Q: How does a small helical protein grip a site where greasy side chains lie right beside charged ones? The target is an SgcJ/EcaC family oxidoreductase from Inquilinus, possibly just one domain of it.

Target sequence: MSDAAPHPEALFERYQARWQAGDMPGWAELFTEDADFVIWRGLWWKGRGEILAGHQAVDAFIRGQFAAYRVEPLRIRSLTPAVAVAHAAWRWPGFREDAQAPAEDRTGLVSMVLSRDDGWRISASHNTRTA

Starting minibinder, 76 residues: MSRNERLFFATLILIQEAKEDPELKELVATPEGMVEFFFYFFNAVKNGENGKEKFIELAKKSDDPEVRELGEELES

Predicted complex (target, then binder):
């Protein structure tokens, strides 16, 4: 049975939980197979496989600080019964760039196209950092 | 931006550029190859290992000015 979310709010709950667990393969399953993921600096991952690969690289930077990650949907707007646009804020309170660095609160904004087949998945994502 | 974060993004940008480089594109043609490329170079620079000099060479030729700057800093 597919692990697709029954409604968009459940998708964000899973997104947060899997990120907090450091479960990048499980997190990547929240995307459609052909999803686009764009982040700042002009990086563009095409398809679930590249999205996963890019987020396996994130682990090299994050160094186990996954549990503090938060994501909160700010607006979810239905375009059709099967397509929605969402904007969510993510936060990383207490993030340290290295063991000696001061803790900081990082924030960003992610915009998404969500689609429903047998459940809700992310078909496009554009992630920015705001602080 | 921290040096570690600059290295992280620079390595990802080099992967994206490698897809268009006839000599490198086979290495990053698959998601698995992208992961291997990433950790090889990221760790080489971070640990001062074999591969660091090649990373610097690629970074200095990057289309991204911040990646080029990192390459120059690592060389000096």
């Amino acid at each position: 049975m597919s692990d697709a979310a029954p409604h968009p709010e459940a998708l964000f709950e899973r997104y947060q939980a899997r990120w907090q667990a450091g479960d990048m393969p499980g997190w990547a399953e929240l995307f459609t197979e052909d999803a686009d993921f764009v982040i700042w600096r002009g990086l563009w991952w095409k398809g679930r496989g590249e999205i996963l690969a890019g987020h396996q690289a994130v682990d090299a930077f994050i160094r186990g600080q996954f549990a503090a990650y938060r994501v909160e949907p700010l607006r979810i707007r239905s375009l059709t019964p099967a397509v929605a646009v969402a904007h969510a804020a993510w936060r990383w309170p207490g993030f340290r760039e290295d063991a000696q660095a001061p803790a900081e609160d990082r924030t960003g904004l992610v915009s998404m196209v969500l689609s429903r087949d047998d459940g809700w998945r992310i078909s496009a994502s554009h992630n920015t950092r705001t602080a | 931006m921290s040096r570690n974060e600059r290295l992280f993004f620079a390595t990802l940008i080099l992967i994206q550029e490698a897809k268009e480089d006839p000599e490198l594109k086979e290495l990053v043609a698959t998601p698995e190859g992208m992961v291997e490329f990433f950790f090889y170079f990221f760790n080489a620079v971070k640990n001062g290992e074999n591969g660091k000099e090649k990373f610097i060479e690629l970074a200095k030729k990057s289309d991204d000015p911040e990646v080029r700057e990192l390459g120059e800093e690592l060389e000096s």

A: It has to cover nonpolar surface without burying unpaired charges. The binder's first helix lies across the target's strand residues Leu43 and Trp45, with the Trp40 and Arg41 loop alongside. Its first and third helices both meet the target helix running from Gly49 to Phe61. Every structure and binding effect discussed here is computed, and none is measured.

Q: The first mutant combines Ser2→Asn and Leu12→Phe. Binder Ser2, in the opening loop, touches target Glu97, while Leu12, in the first helix, rests on target Leu43 and Trp45. What verdict would you give the pair?

A: Favourable; predicted binding goes up. Asn2 still touches Glu97. Phe12 keeps the leucine's partners and also reaches target Gly54 and Ala57, whose small size plausibly leaves room for a ring. The substitutions come together, so neither gets sole credit. Both carry forward as the baseline.

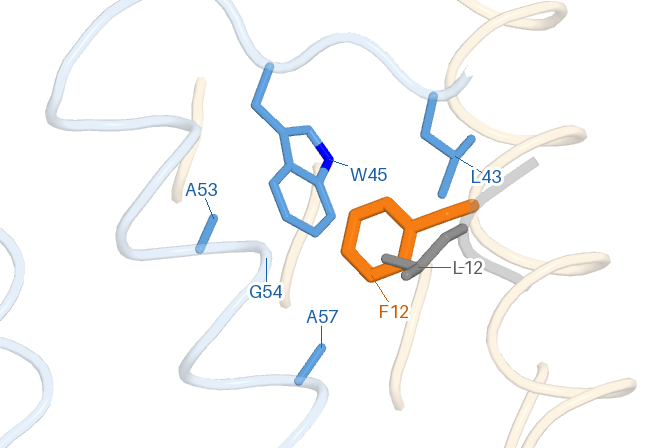
Leu12→Phe beside target Leu43, Trp45, Gly54 and Ala57, with the old side chain gray, the new one orange and target residues blue. In every panel, a dashed line is a polar contact in that particular model; the text counts only contacts that most of the models share.

Q: Binder Phe8, a helical turn away, sits against target Trp45, Ala57, Val58 and Phe61. After Phe8→Glu, how well does this binder bind?

A: Probably far less well than the baseline. Glu8 gives up that packing and lies near target Glu97, a like charge. A new salt bridge between binder Lys46 and target Asp59 evidently cannot make up for it.

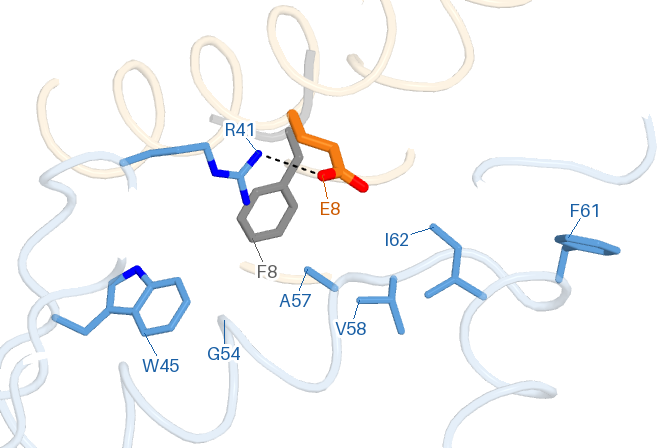
Phe8→Glu with target Trp45, Ala57, Val58 and Phe61.

Q: How is binding affected by Phe8→Leu, which offers that same patch a nonpolar side chain?

A: Negatively, and by a lot, in the prediction. Leu8 touches target Val58 and Phe61 but misses Trp45 and Ala57. Being greasy seems insufficient here; the ring's breadth probably lets it span strand and helix.

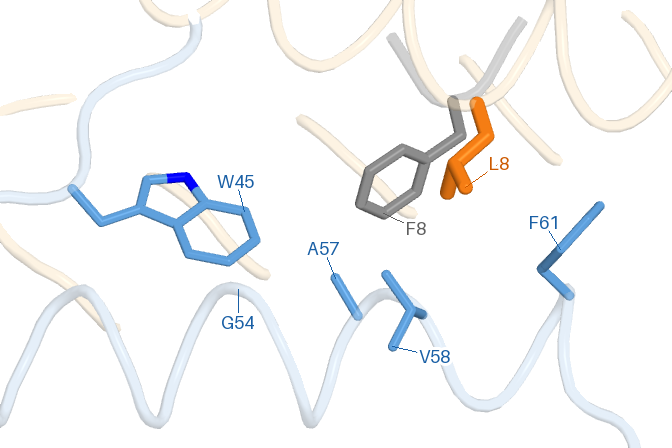
Phe8→Leu with target Trp45, Ala57, Val58 and Phe61.

Q: Binder Phe9 lies against target Ile39, Trp40, Arg41 and Leu43, and Val35, in the third helix, touches target Ala53. What is the verdict on Phe9→Tyr with Val35→Asn?

A: Unfavourable; computed binding goes down. Tyr9 keeps the ring's partners except Ile39, and Asn35 hydrogen bonds to the Ala53 backbone. Elsewhere, binder Glu5 loses its salt bridge to target Arg106, and binder Gln16 its hydrogen bond to the target's Gly42 backbone. Those losses may outweigh the new bond, though either substitution could be responsible.

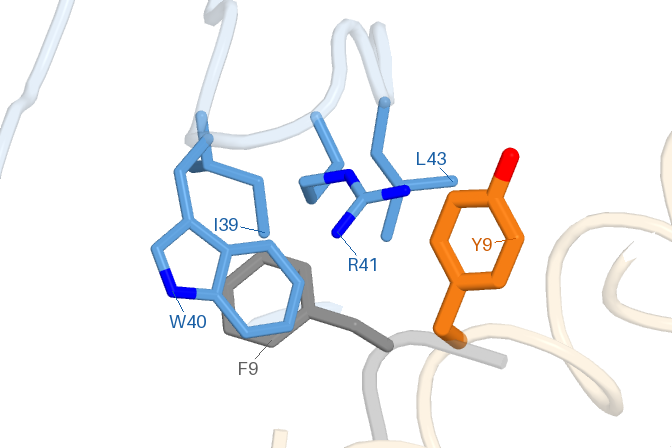
Phe9→Tyr with target Ile39, Trp40, Arg41 and Leu43.

Q: Binder Asp64, in a loop, and Glu66, in the fifth helix, both form salt bridges with target Arg41. After Asp64→Glu and Glu66→Asp, how well does it bind?

A: Probably less well than before. Asp66 keeps its bridge, but Glu64 finds no lasting partner. The net charge is unchanged, which suggests that the placement of each carboxylate matters.

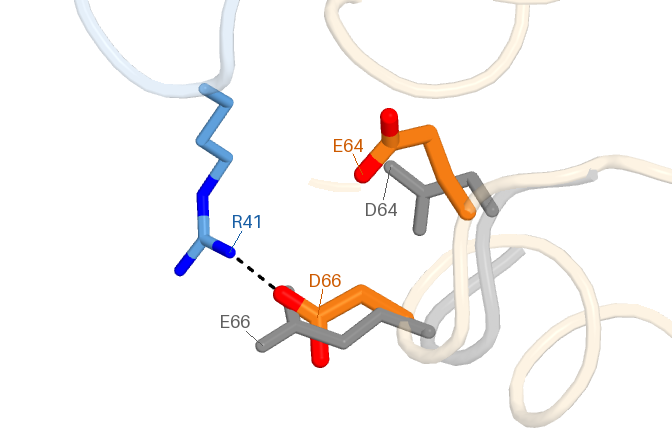
Asp64→Glu and Glu66→Asp with target Arg41.

Q: How is binding affected by Phe12→Tyr with Glu66→Arg? The binder's ring sits on target Leu43, Trp45, Gly54 and Ala57, and its glutamate pairs with target Arg41.

A: Very negatively, by the prediction, and no reliable bound arrangement emerges. Arg66 could repel Arg41, and the tyrosine hydroxyl could crowd a nonpolar spot, but there are no trustworthy contacts to separate these ideas.

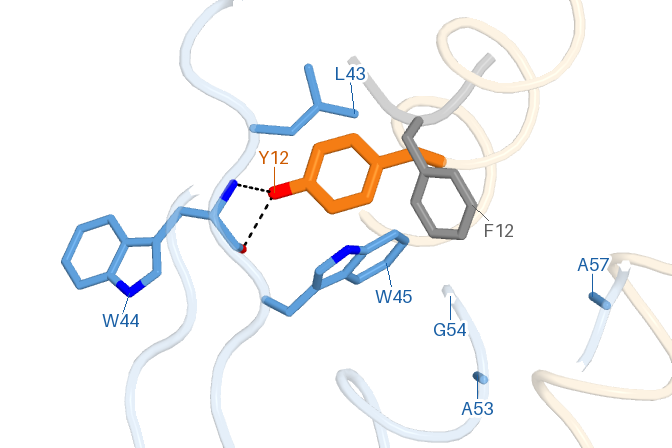
Phe12→Tyr with target Leu43, Trp45, Gly54 and Ala57.

Q: Binder Glu5, early in the first helix, forms salt bridges with target Arg106 and Arg129. What verdict would you give Glu5→Trp?

A: Strongly unfavourable; predicted binding drops a long way. Trp5 leans on target Val58 and Phe61, but the salt bridges vanish, as does the bond from binder Gln16 to the target's Gly42 backbone. Extra nonpolar contact seems a poor trade for an acid near these arginines.

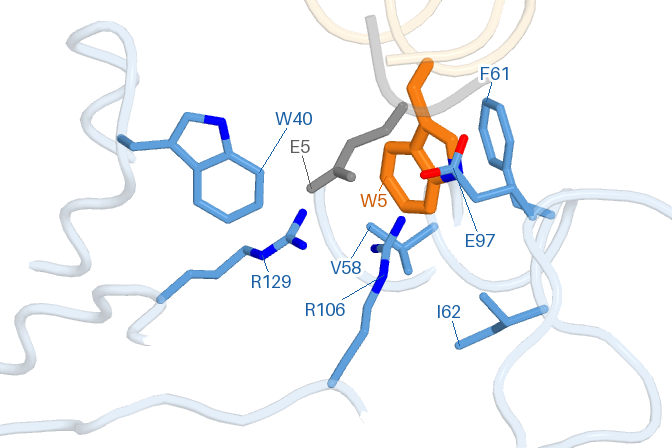
Glu5→Trp with target Val58, Phe61, Arg106 and Arg129.

Q: Take Phe9→Val with Met34→Asn. Binder Phe9 covers the target from Ile39 to Arg41, plus Leu43, and Met34, in the third helix, lies along target Glu50. How well does this mutant bind?

A: Probably much less well, and the model cannot place it with confidence. Valine is a poor helix former, and asparagine lacks methionine's long nonpolar reach. Either might contribute.

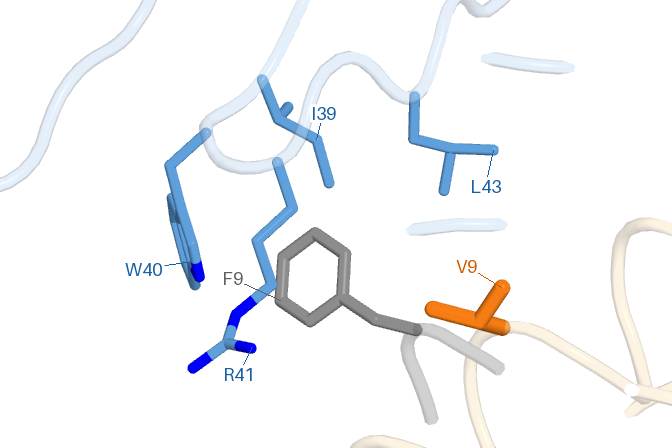
Phe9→Val with target Ile39, Trp40, Arg41 and Leu43.

Q: In the binder's third helix, Phe39 touches target Ala57 and Ala60, and Phe42 touches target Phe61. How is binding affected by Phe39→Ile with Phe42→Met?

A: Negatively; the computed loss is large. Met42 still meets Phe61, but Ile39 leaves the alanines and only grazes Phe61. Binder Phe8 and Phe12 also slip off Ala57. Broad rings may be what this flat stretch of target helix needs, though the two substitutions are not separated.

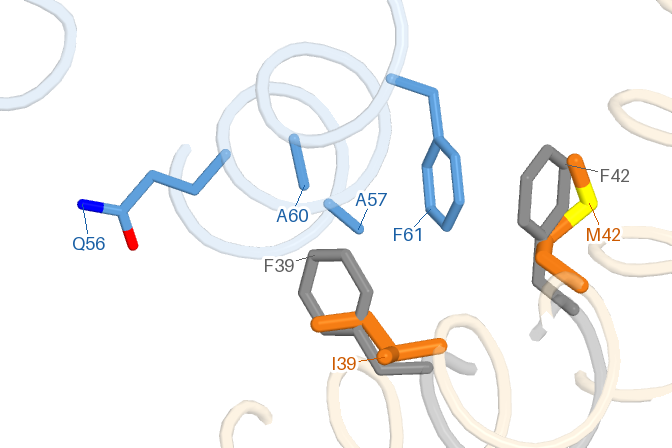
Phe39→Ile and Phe42→Met with target Ala57, Ala60 and Phe61.

Q: What about Glu5→Asn with Val67→Met? Binder Glu5 pairs with target Arg106 and Arg129, while Val67, in the fifth helix, just brushes target Arg41.

A: Unfavourable; predicted binding falls steeply, leaving no dependable model of the complex. Removing the charge at position 5 would fit the tryptophan result, but Met67 could share the blame.

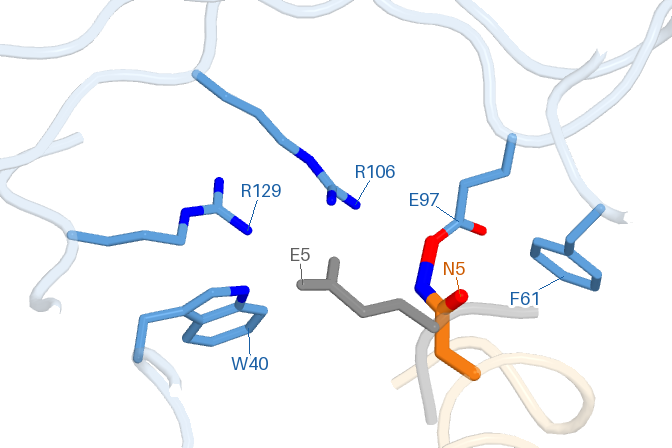
Glu5→Asn with target Glu97, Arg106 and Arg129.

Q: Binder Phe9 adjoins target Arg41 and its nonpolar neighbours, while binder Lys54, in the fourth helix, has no regular target partner. After Phe9→Glu with Lys54→Ala, how well does it bind?

A: Probably far less well than before. Its position on the target is uncertain, so contacts cannot explain the loss. Glutamate might fit badly, or losing the lysine might disturb the binder itself.

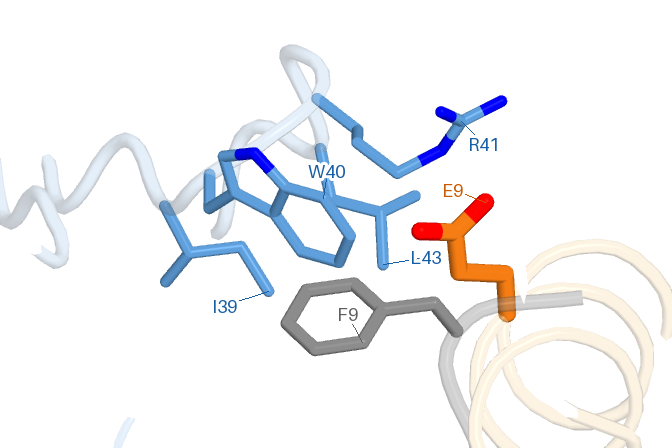
Phe9→Glu with target Ile39, Trp40, Arg41 and Leu43.

Q: How is binding affected by Phe9→Asp alone, replacing the ring that touches target Ile39, Trp40, Arg41 and Leu43?

A: Positively, according to the prediction. Asp9 forms a salt bridge with Arg41 and still touches Leu43. Binder Glu5 now lies against Trp40 and Arg41, giving up target Arg129, and binder Asn2 hydrogen bonds to target Glu97, while Phe12 leaves Ala57. A short acid probably suits Arg41 better than the ring does. Charge alone may not suffice, given the glutamate mutant, although that one carries a second substitution. Asp9 joins the baseline.

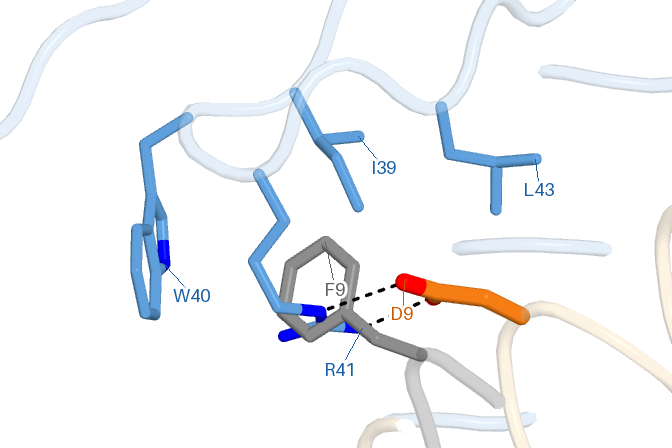
Phe9→Asp with target Ile39, Trp40, Arg41 and Leu43.

Q: In this baseline, binder Met34 rests on target Glu50 and Ala53. What is the verdict on Met34→Glu?

A: Unfavourable; computed binding goes down sharply, and no convincing placement remains. The likely cause is an acid next to Glu50, where methionine offers neutral packing. That also fits the poor showing of the mutant containing Asn34.

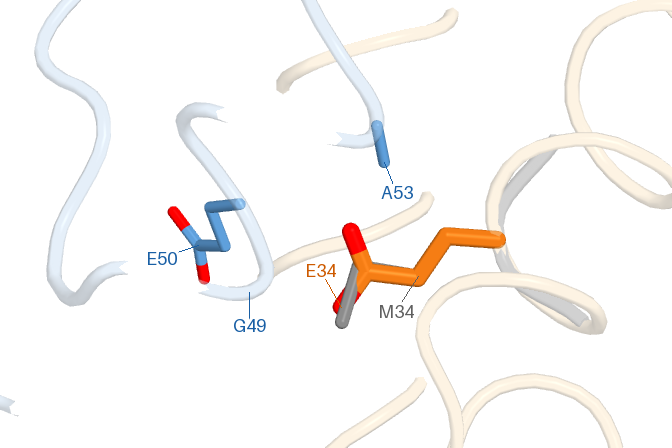
Met34→Glu laid onto the earlier design's pose, with target Gly49, Glu50 and Ala53.

Q: With Asp9 present, binder Phe8 touches target Leu43, Trp45, Ala57 and Val58. After Phe8→Leu in this setting, how well does it bind?

A: Probably much less well. Leu8 only skims target Arg41, Ala57, Val58 and Phe61, and binder Gln16 loses its hydrogen bond to the target's Trp44 backbone. Leucine falls short in both backgrounds, which suggests that the ring helps seat the whole helix.

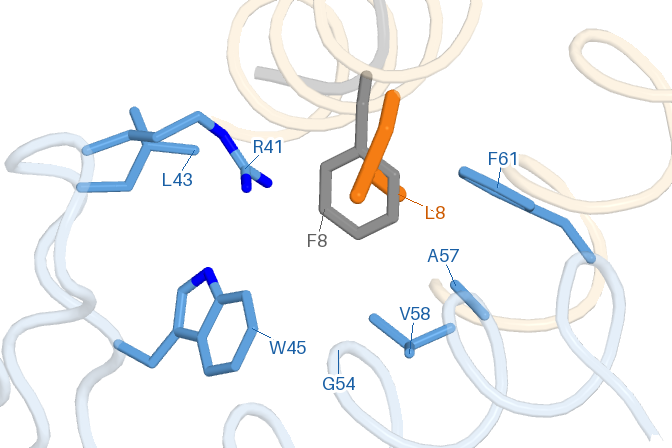
Phe8→Leu with target Leu43, Trp45, Ala57, Val58 and Phe61.

Q: Binder Phe12 now contacts target Leu43, Trp45, Glu50, Ala53 and Gly54. Further along the first helix, Lys19 forms a salt bridge with Glu50. How is binding affected by Phe12→Val with Lys19→Arg?

A: Negatively, with a large predicted loss and no credible docking. Arginine keeps the charge, so a gap left by the small valine is the easier explanation, but that is an inference from a double mutant.

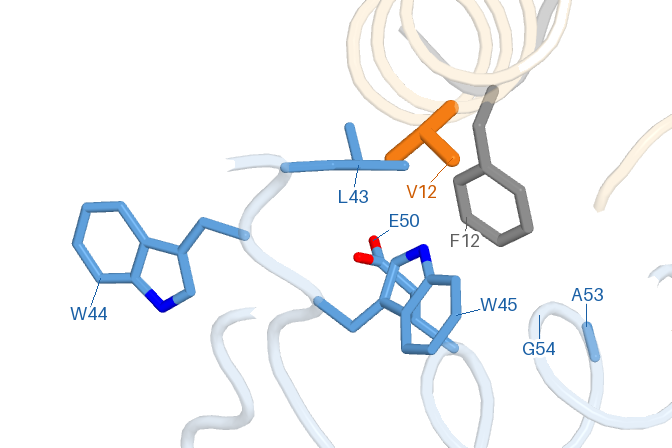
Phe12→Val laid onto the earlier design's pose, with target Leu43, Trp45, Glu50, Ala53 and Gly54.

Q: And what verdict would you give Phe12→Tyr with Lys19→Glu, changing that same ring between strand and helix and that same partner of target Glu50?

A: Heavily unfavourable; expected binding goes down, and the bound position is again unresolved. Glu19 would turn attraction to Glu50 into repulsion. Both mutants containing Tyr12 also reverse a charge, so the hydroxyl's own effect stays unknown.

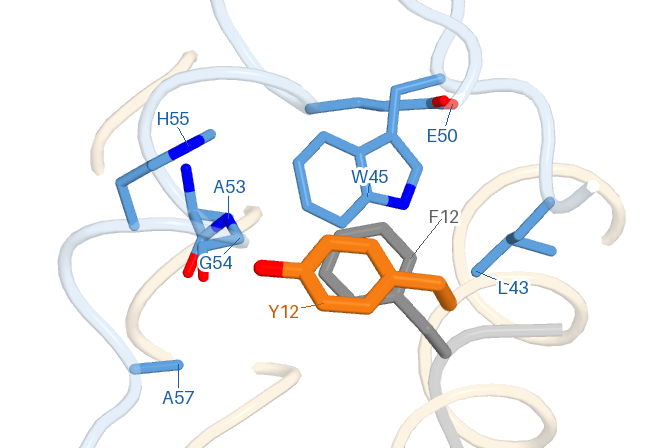
Phe12→Tyr with target Leu43, Trp45, Glu50, Ala53 and Gly54.

Q: Which design comes out best overall?

A: The one carrying Ser2→Asn, Phe9→Asp and Leu12→Phe. It is predicted to bind far better than the starting design, and its interface is modelled with confidence.

Final sequence: MNRNERLFDATFILIQEAKEDPELKELVATPEGMVEFFFYFFNAVKNGENGKEKFIELAKKSDDPEVRELGEELES

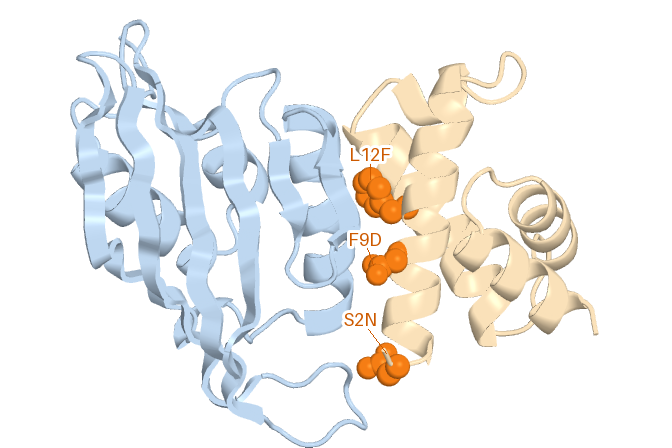
The whole final complex, with the target pale blue, the binder pale orange and side chains that differ from the start as orange spheres.

Q: What does this target want from a binder?

A: The predictions favour an aromatic centre with well-placed charges around it. Phenylalanine at binder position 8 spans the target's Leu43 and Trp45 and its helix at Ala57 and Val58. The best design has another at 12, reaching from those strand residues to Ala53 and Gly54. Binder Phe38, Phe39 and Phe42 cover the target helix from Ala57 to Phe61, and neutral Met34 lies over Glu50 and Ala53.

At the edges, the predictions favour aspartate at binder position 9 and glutamate at 5, both paired with target Arg41. Binder Lys19 pairs with target Glu50, Gln16 hydrogen bonds to Glu50 and the Trp44 backbone, and Asn2 bonds to Glu97.

They argue against leucine or an acid at binder position 8, an acid at 34, and trading the charge at 5 for bulk. On evidence from double mutants only, they also discourage shrinking the rings at 12, 39 and 42, swapping the acids at 64 and 66, and reversing the charges at 19 or 66.